Target, the BEN domain of vaccinia virus protein OPG067: EEDTLFIKQMVEQCVTSQELVEKVLKILFRDLFKSGEYKAYRYDDDVENGFIGLDTLKLNIVHDIVEPCMPVRRPVAKILCKEMVNKYFENPLHII

Starting antibody Fv, numbered sequentially along each chain: VH: EVQLVQSGAEVKKPGSSVKVSCKASGGSSKYHQDSWVRQAPGQGLEWMGVIIAQLGHIDYAQKFQGRVTITADESTSTAYMELSSLRSEDTAVYYCARRALLSENGEIQYWGQGTLVTVSS VL: NFMLTQPHSVSESPGKTVTISCTRSSGDIGRNLVQWYQQRPGSAPTTVIYRNKKRASGVPDRFSGSIDSSSNSASLTISGLKTEDEADYYCQSLDKSIFSWVFGGGTKLTVL

A model of the two together, with the target as the first chain:
Amino acid sequence: EEDTLFIKQMVEQCVTSQELVEKVLKILFRDLFKSGEYKAYRYDDDVENGFIGLDTLKLNIVHDIVEPCMPVRRPVAKILCKEMVNKYFENPLHII
Amino acid sequence: EVQLVQSGAEVKKPGSSVKVSCKASGGSSKYHQDSWVRQAPGQGLEWMGVIIAQLGHIDYAQKFQGRVTITADESTSTAYMELSSLRSEDTAVYYCARRALLSENGEIQYWGQGTLVTVSS
Amino acid sequence: NFMLTQPHSVSESPGKTVTISCTRSSGDIGRNLVQWYQQRPGSAPTTVIYRNKKRASGVPDRFSGSIDSSSNSASLTISGLKTEDEADYYCQSLDKSIFSWVFGGGTKLTVL
């Protein structure tokens, strides 16, 4: 959040943007992963498939950390980040 | 591991166009970024533009805006760069370069072998 | 807009260590990730470092990358120099304000 040094160290440790997203998600949504409630959540609300949208304030933090590390324009970075978020929530055991 | 194989060398006259192809094999990323970079003899690397075909996104370097067209054919895993209104100063080796955007194996830039384009009268 | 400036050439003896600098003219070097490419004579570039410090697959651990905020520069350090390291080296970053790849001018490494 405000710990710039911690964020820089985390970015330094990652070999991919996906790995960075996953680390940030585990911190910001820690309670959802520990409780198992993550299974009911995705990036956006999805009533037809029964998913609850994730906290947008926390998602904005994810975007702010990850976007500078991506070699694309901001709107493209947002699309890719959303995919990385949903991929992780769908199967958090698929850590690369 | 991504391998990029480019089309063969070309000799062109001023005023004409050239279209260089770059066929990719290997890799499993859903999204990738293909860039074109050229290198005049004895000179450094110069970026020309980029395509993310899966998202319909293309950017060109300002210097080449209006003369360069970058396209891709996803069904053949091939990117193309066409440079028009060729001048002797366009004599260079043209490289394609690919980087995965969502990758299990890192975001390493892979390079094609290069295509020499010689423009002479 | 920023430029990346590299020394034109560096040289050093086998077994020694060399550092190639890459100085960003404006804005913070840490704002955008830096890549390093090696180009041997007559060959295409290959990636040696990406994401500032990460070695590409197959690159020996004697290659390392670093960022120095005080000098606003990135560095490629090659220890235990071998004659096979003789090549041109380019740093590269992305200027997101104009969405343009920025290459350094290149550094010729000679191993004597």

All structures and outcomes here are computed rather than measured, so every statement about binding is a prediction.

## Trial 1: Three charged residues

The replacements are heavy-chain Lys30Ser/Arg99Tyr/Glu104Lys. Lys30 forms a salt bridge with target Glu83, Arg99 rests on target Pro71, and Glu104 grazes target Lys87 and Ile96. The variant ranks slightly lower, so the starting design remains the incumbent. Tyr99 keeps the proline contact, but the bridge disappears, as does light-chain packing on target Val15 and Thr16. Either loss could matter.

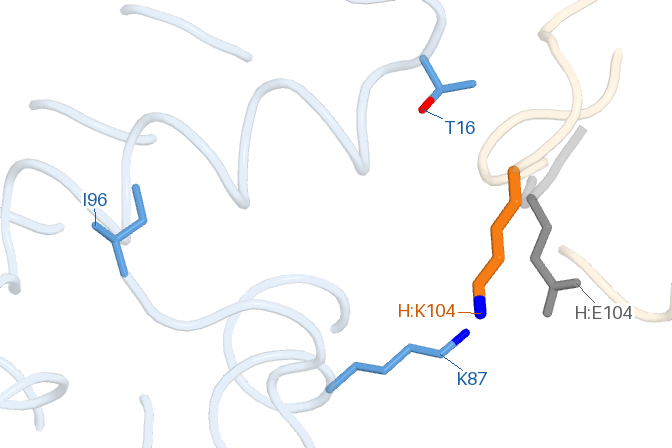
Heavy-chain Glu104Lys, old side chain gray and new orange, with target Thr16, Lys87 and Ile96 in blue. Throughout, dashed lines are the polar contacts of just the one model drawn; the text goes by what most predictions agree on, which may be fewer bonds.

## Trial 2: Rings on both chains

Heavy-chain Tyr31Phe accompanies light-chain Leu33Phe/Lys54His. Tyr31 contacts target Leu80 and hydrogen-bonds to Glu83, while Leu33 and Lys54 touch target Cys69 and Val15, respectively. Predicted affinity is higher, and all three carry forward. Phe31 keeps its packing without the hydrogen bond, Phe33 adds target Val11, and His54 bonds to the target Glu12 backbone. Broader nonpolar coverage and the new bond plausibly share the credit.

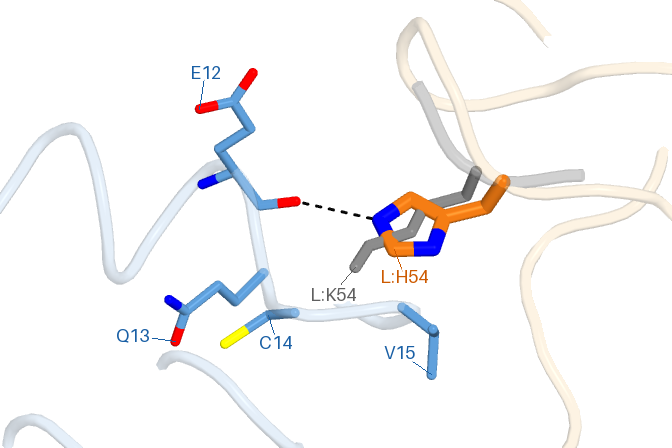
Light-chain Lys54His with target Glu12 through Val15.

## Trial 3: Three loops

Heavy-chain Gly56Asp/Glu104Pro joins light-chain Lys96Arg. Gly56 has no lasting contact, Glu104 pairs with target Lys87, and Lys96 hydrogen-bonds to the target backbone at Glu67 and Met70. The ranking hardly moves, and the incumbent stays. Arg96 bonds to the target backbone at Pro68, Met70 and Val72, perhaps offsetting the salt bridge that Pro104 gives up.

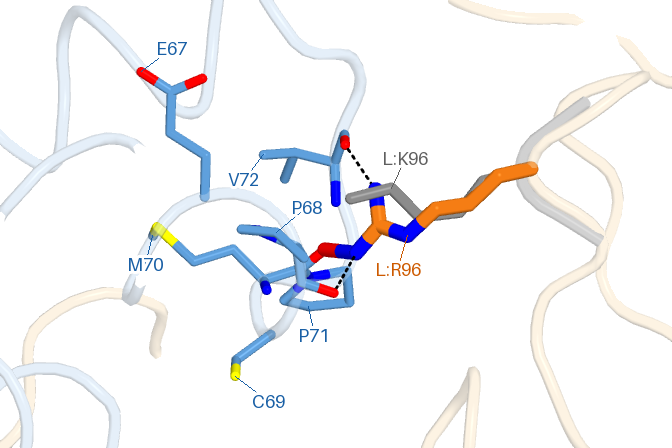
Light-chain Lys96Arg with target Glu67 through Val72.

## Trial 4: CDR-H2 and CDR-L2

Heavy-chain His57Ser and light-chain Lys53Arg replace residues lying against target Val76 and Glu12, respectively. Predicted affinity is about the same, and neither is kept. Arg53 adds a hydrogen bond to the target Glu12 backbone, while the small Ser57 scarcely reaches the valine, so the effects may cancel.

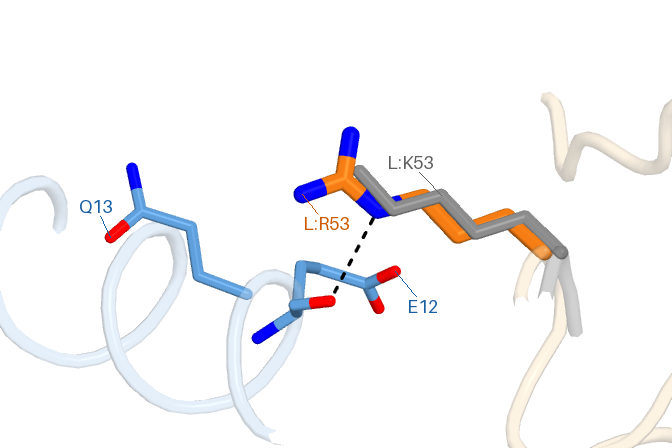
Light-chain Lys53Arg with target Glu12 and Gln13.

## Trial 5: Larger side chains in CDR-L3

Light-chain Leu94Tyr/Phe99Trp changes two residues touching target Pro71, with Phe99 also covering target Val72 and Arg73. The pair is computed to be strongly unfavorable and is dropped. No reliable binding arrangement emerges, so crowding around the proline is only a guess.

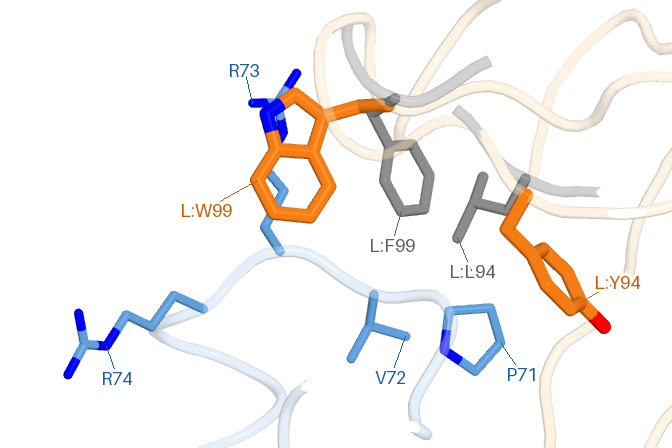
Light-chain Leu94Tyr/Phe99Trp with target Pro71 through Arg74.

## Trial 6: Methionine and phenylalanine

In heavy-chain Ile52Met/Arg99Phe, the outgoing isoleucine brushes target Val72 and Val76, and the arginine meets target Pro71. The result is roughly level with the incumbent, which stays. Met52 contacts target Val76 and Leu80, and Phe99 retains the proline, suggesting that position 99 can do without a positive charge.

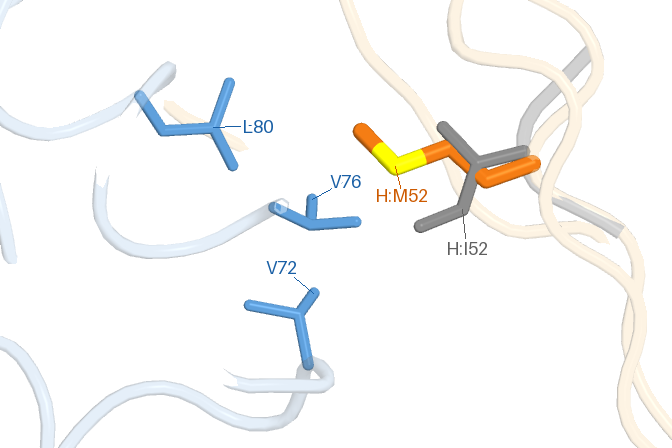
Heavy-chain Ile52Met with target Val72, Val76 and Leu80.

## Trial 7: Serine in CDR-H2

Heavy-chain Ile52Ser alone shortens the side chain bordering target Val72 and Val76. The modelled interaction gets weaker, so isoleucine stays. Serine makes no persistent contact, and heavy-chain Asp59 loses its packing against target Arg73. Nonpolar bulk here may support neighboring contacts despite touching little itself.

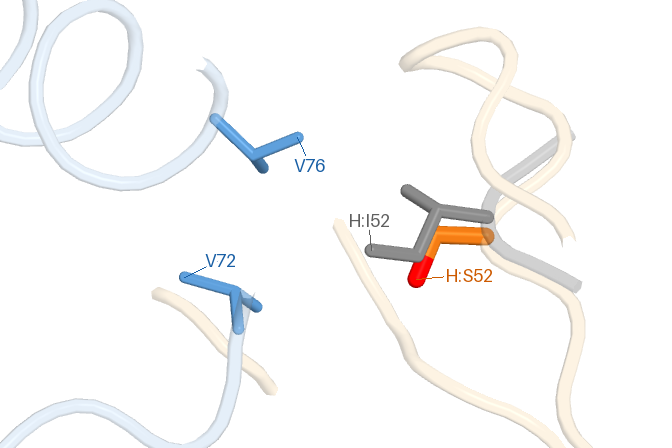
Heavy-chain Ile52Ser with target Val72 and Val76.

## Trial 8: Charge and framework

Heavy-chain Arg99Asp comes with light-chain Tyr50Trp/Lys53Asn. Arg99 contacts target Pro71, framework Tyr50 skims target Val15, and Lys53 lies against target Glu12. This variant comes out far behind in the prediction and is discarded. Trp50 gains packing on the valine, but Asp99 and Asn53 largely disengage, and hydrogen bonds to the target backbone at Cys14 and Ser17 vanish. Placing a carboxylate near the nonpolar proline may add to the cost.

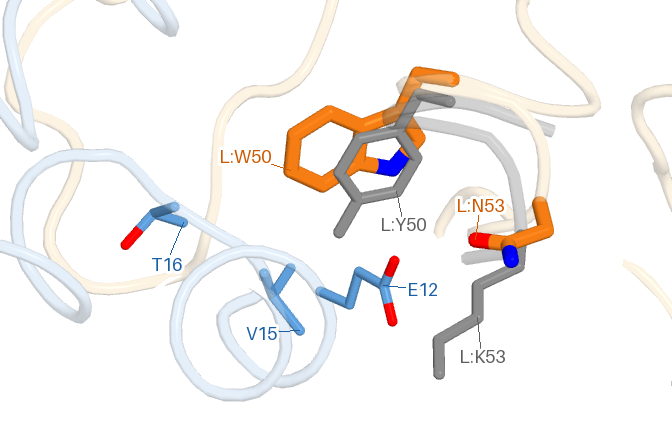
Light-chain Tyr50Trp/Lys53Asn with target Glu12, Val15 and Thr16.

## Trial 9: Tryptophan and leucine

Heavy-chain His57Trp is paired with light-chain Phe99Leu. His57 touches target Val76, and Phe99 spans target Pro71 through Arg73. Predicted affinity is much lower, and the incumbent stands. Trp57 adds target Arg73 and Pro75, but Leu99 loses the proline. Phenylalanine may fit this stretch particularly well, though the bulky tryptophan could also be responsible.

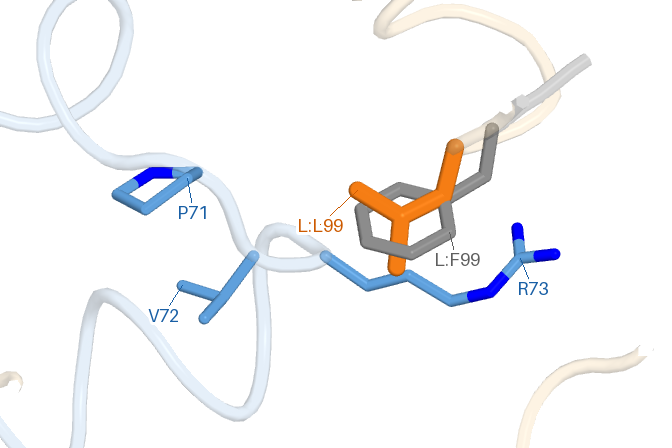
Light-chain Phe99Leu with target Pro71, Val72 and Arg73.

## Trial 10: Longer side chains

Heavy-chain Ile52Tyr joins light-chain Lys53Arg/Ile98Met. Ile52 lightly touches target Val72 and Val76, Lys53 meets target Glu12, and Ile98 grazes target Arg73. The combination ranks far lower and is not kept. Tyr52 presses against both valines, but heavy-chain Gln33 loses its bond to the target Pro71 backbone, and heavy-chain Leu101 leaves target Val72. The ring may displace useful neighbors.

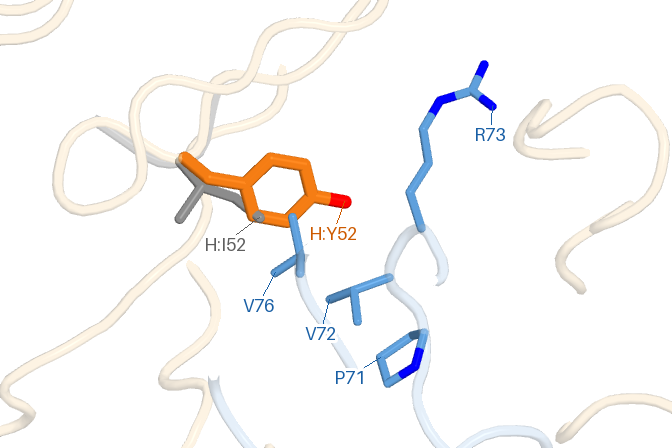
Heavy-chain Ile52Tyr with target Pro71, Val72, Arg73 and Val76.

## Trial 11: Both CDR3 loops

Heavy-chain Glu104Asp/Asn105Tyr accompanies light-chain Lys96Arg. Glu104 pairs with target Lys87, Asn105 has no stable partner, and Lys96 bonds to the target backbone at Glu67 and Met70. The variant comes out slightly ahead in the prediction and becomes the incumbent. Arg96, with its several hydrogen-bond donors, repeats the backbone bonds of trial 3, and Tyr105 brushes target Thr16. This time position 104 keeps its salt bridge, which may explain the difference, although Asp104 sits near the like-charged target Glu22.

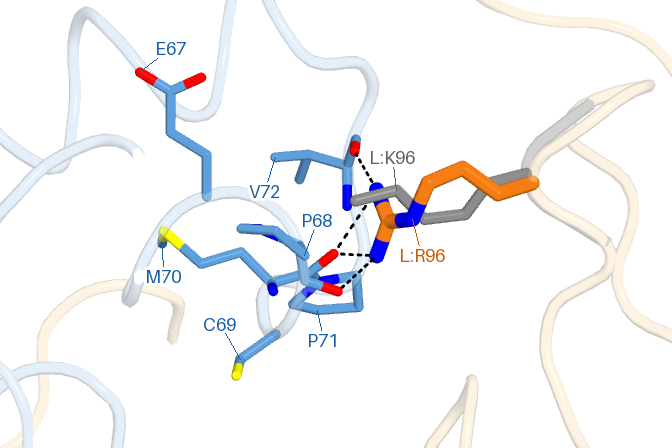
Light-chain Lys96Arg with target Glu67 through Val72.

## Trial 12: A light-chain pair

Light-chain Lys53Arg/Trp101Phe replaces a lysine touching target Glu12 and a tryptophan without consistent contact. The modelled interaction gets slightly stronger, and both carry forward. Arg53 forms a salt bridge with the glutamate, and the smaller Phe101 settles against target Pro71. Either could help, although Arg53 brings no net gain in its earlier combinations.

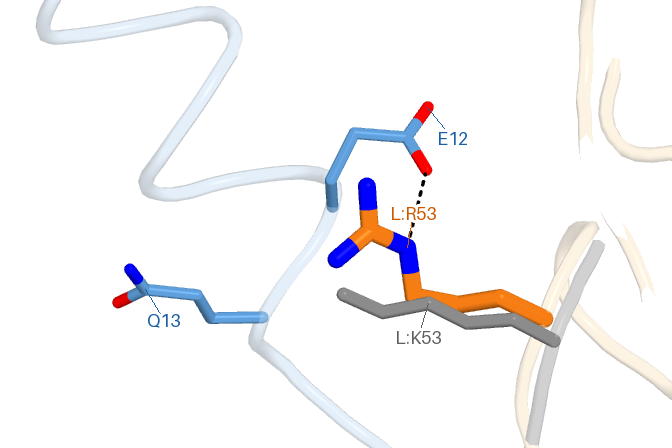
Light-chain Lys53Arg with target Glu12 and Gln13.

## Trial 13: Across the heavy-chain loops

The replacements are heavy-chain Phe31Tyr/His57Lys/Asp104Asn. Phe31 covers target Leu80 and Glu83, His57 meets target Val76, and Asp104 bridges to target Lys87. The set is computed to be highly unfavorable and is dropped. The complex is too uncertain for its contacts to explain why.

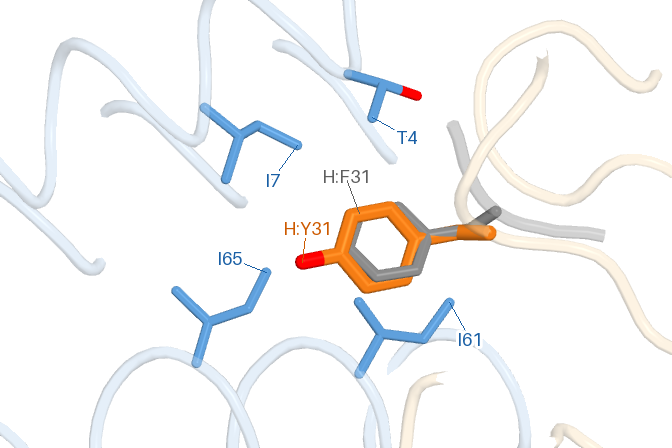
Heavy-chain Phe31Tyr, with the old binder laid onto the new pose, and target Thr4, Ile7, Ile61 and Ile65.

## Trial 14: A leucine isomer

Heavy-chain Leu102Ile alters a residue resting on target Leu80 and Met84. Predicted affinity is slightly higher, making this the incumbent. Ile102 keeps both partners, while heavy-chain Lys30 loses its bridge to target Glu83. The contacts do not explain the gain, though different branching may suit this helical surface.

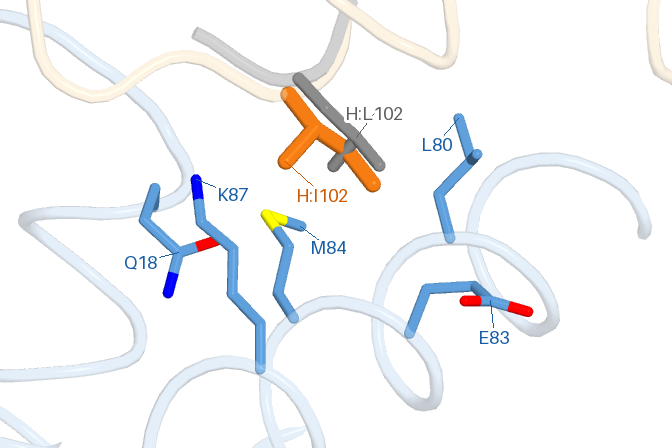
Heavy-chain Leu102Ile with target Leu80, Glu83 and Met84.

## Trial 15: Serine and two reversions

Heavy-chain His57Ser/Ile102Leu comes with light-chain Arg53Lys. His57 touches target Val76, Ile102 covers target Leu80 and Met84, and Arg53 bonds to the target Glu12 backbone. The variant ranks lower and is set aside. Leu102 retains only the methionine, while Ser57 and Lys53 hardly reach their partners. Several small losses probably add up.

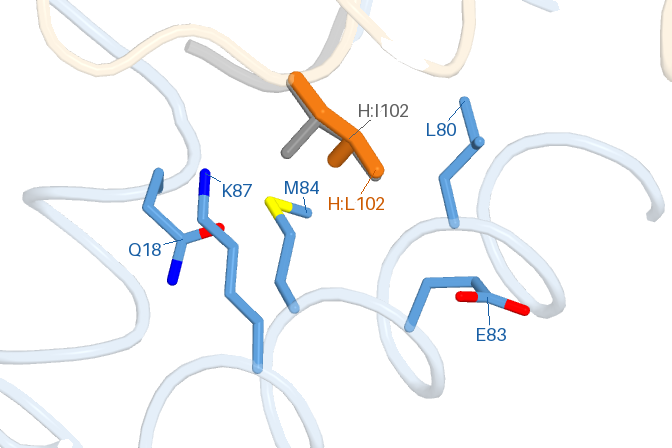
Heavy-chain Ile102Leu with target Leu80, Glu83 and Met84.

## Trial 16: Hydroxyls and a proline

Heavy-chain Phe31Tyr/Asp104Pro joins light-chain Arg31Ser. Phe31 contacts target Leu80 and Glu83, Asp104 engages target Lys87 and His94, and Arg31 skims target Pro68. Predicted affinity is essentially unchanged, and the incumbent stays. Tyr31 regains its hydrogen bond to target Glu83. Pro104 sheds both a salt bridge and a possible repulsion from target Glu22, which may balance.

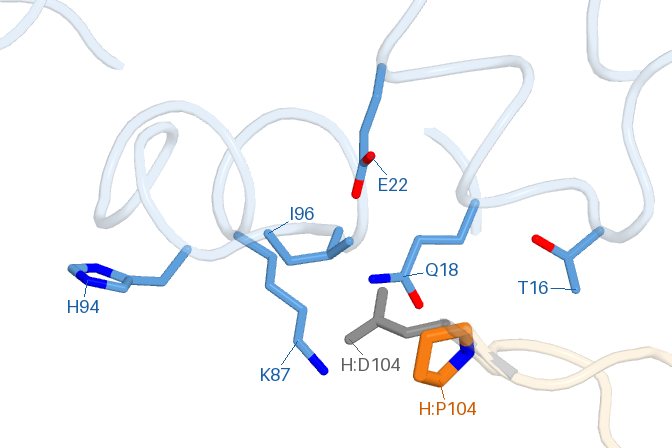
Heavy-chain Asp104Pro with target Thr16, Glu22, Lys87 and His94.

## The resulting design

The best design comes from trial 14 and ranks far higher than the start, with a confidently predicted interface. It carries heavy-chain Tyr31Phe/Leu102Ile/Glu104Asp/Asn105Tyr and light-chain Leu33Phe/Lys53Arg/Lys54His/Lys96Arg/Trp101Phe.

Final sequence: VH: EVQLVQSGAEVKKPGSSVKVSCKASGGSSKFHQDSWVRQAPGQGLEWMGVIIAQLGHIDYAQKFQGRVTITADESTSTAYMELSSLRSEDTAVYYCARRALISDYGEIQYWGQGTLVTVSS VL: NFMLTQPHSVSESPGKTVTISCTRSSGDIGRNFVQWYQQRPGSAPTTVIYRNRHRASGVPDRFSGSIDSSSNSASLTISGLKTEDEADYYCQSLDRSIFSFVFGGGTKLTVL

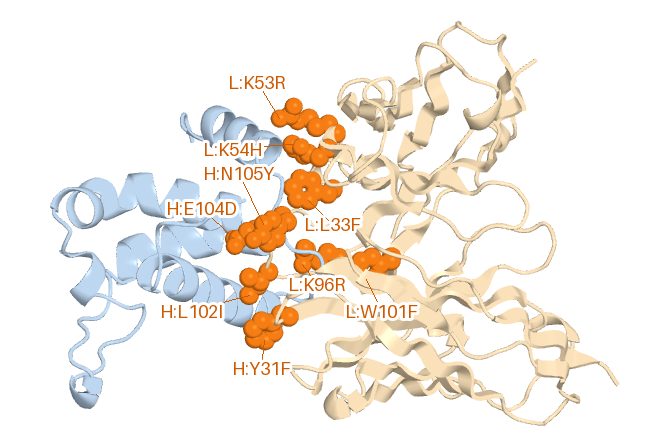
The final complex, target pale blue and binder pale orange, with side chains that differ from the start as orange spheres.

## What this target wants

The predictions favor closely fitted nonpolar contacts around target Pro71 through Arg73, supplied by light-chain Leu94, Phe99 and Phe101 and heavy-chain Leu101. Hydrogen-bond donors, heavy-chain Gln33 and light-chain Arg96, engage this loop's backbone, while heavy-chain Asp59 pairs with target Arg73.

They also favor hydrophobic heavy-chain Phe31 and Ile102 on the target helix bearing Leu80 and Met84, and aromatic light-chain Phe33 across target Val11 and Cys69. Along target Glu12 through Thr16, light-chain Arg51, Arg53 and His54 combine packing with backbone hydrogen bonds. Among the retained replacements, only heavy-chain Ile102 is tested alone.

The predictions argue against serine at heavy-chain 52. With less certainty, because these occur in combinations, they also discourage tyrosine there, aspartate at heavy-chain 99, tryptophan or lysine at heavy-chain 57, and resizing light-chain Leu94 or Phe99.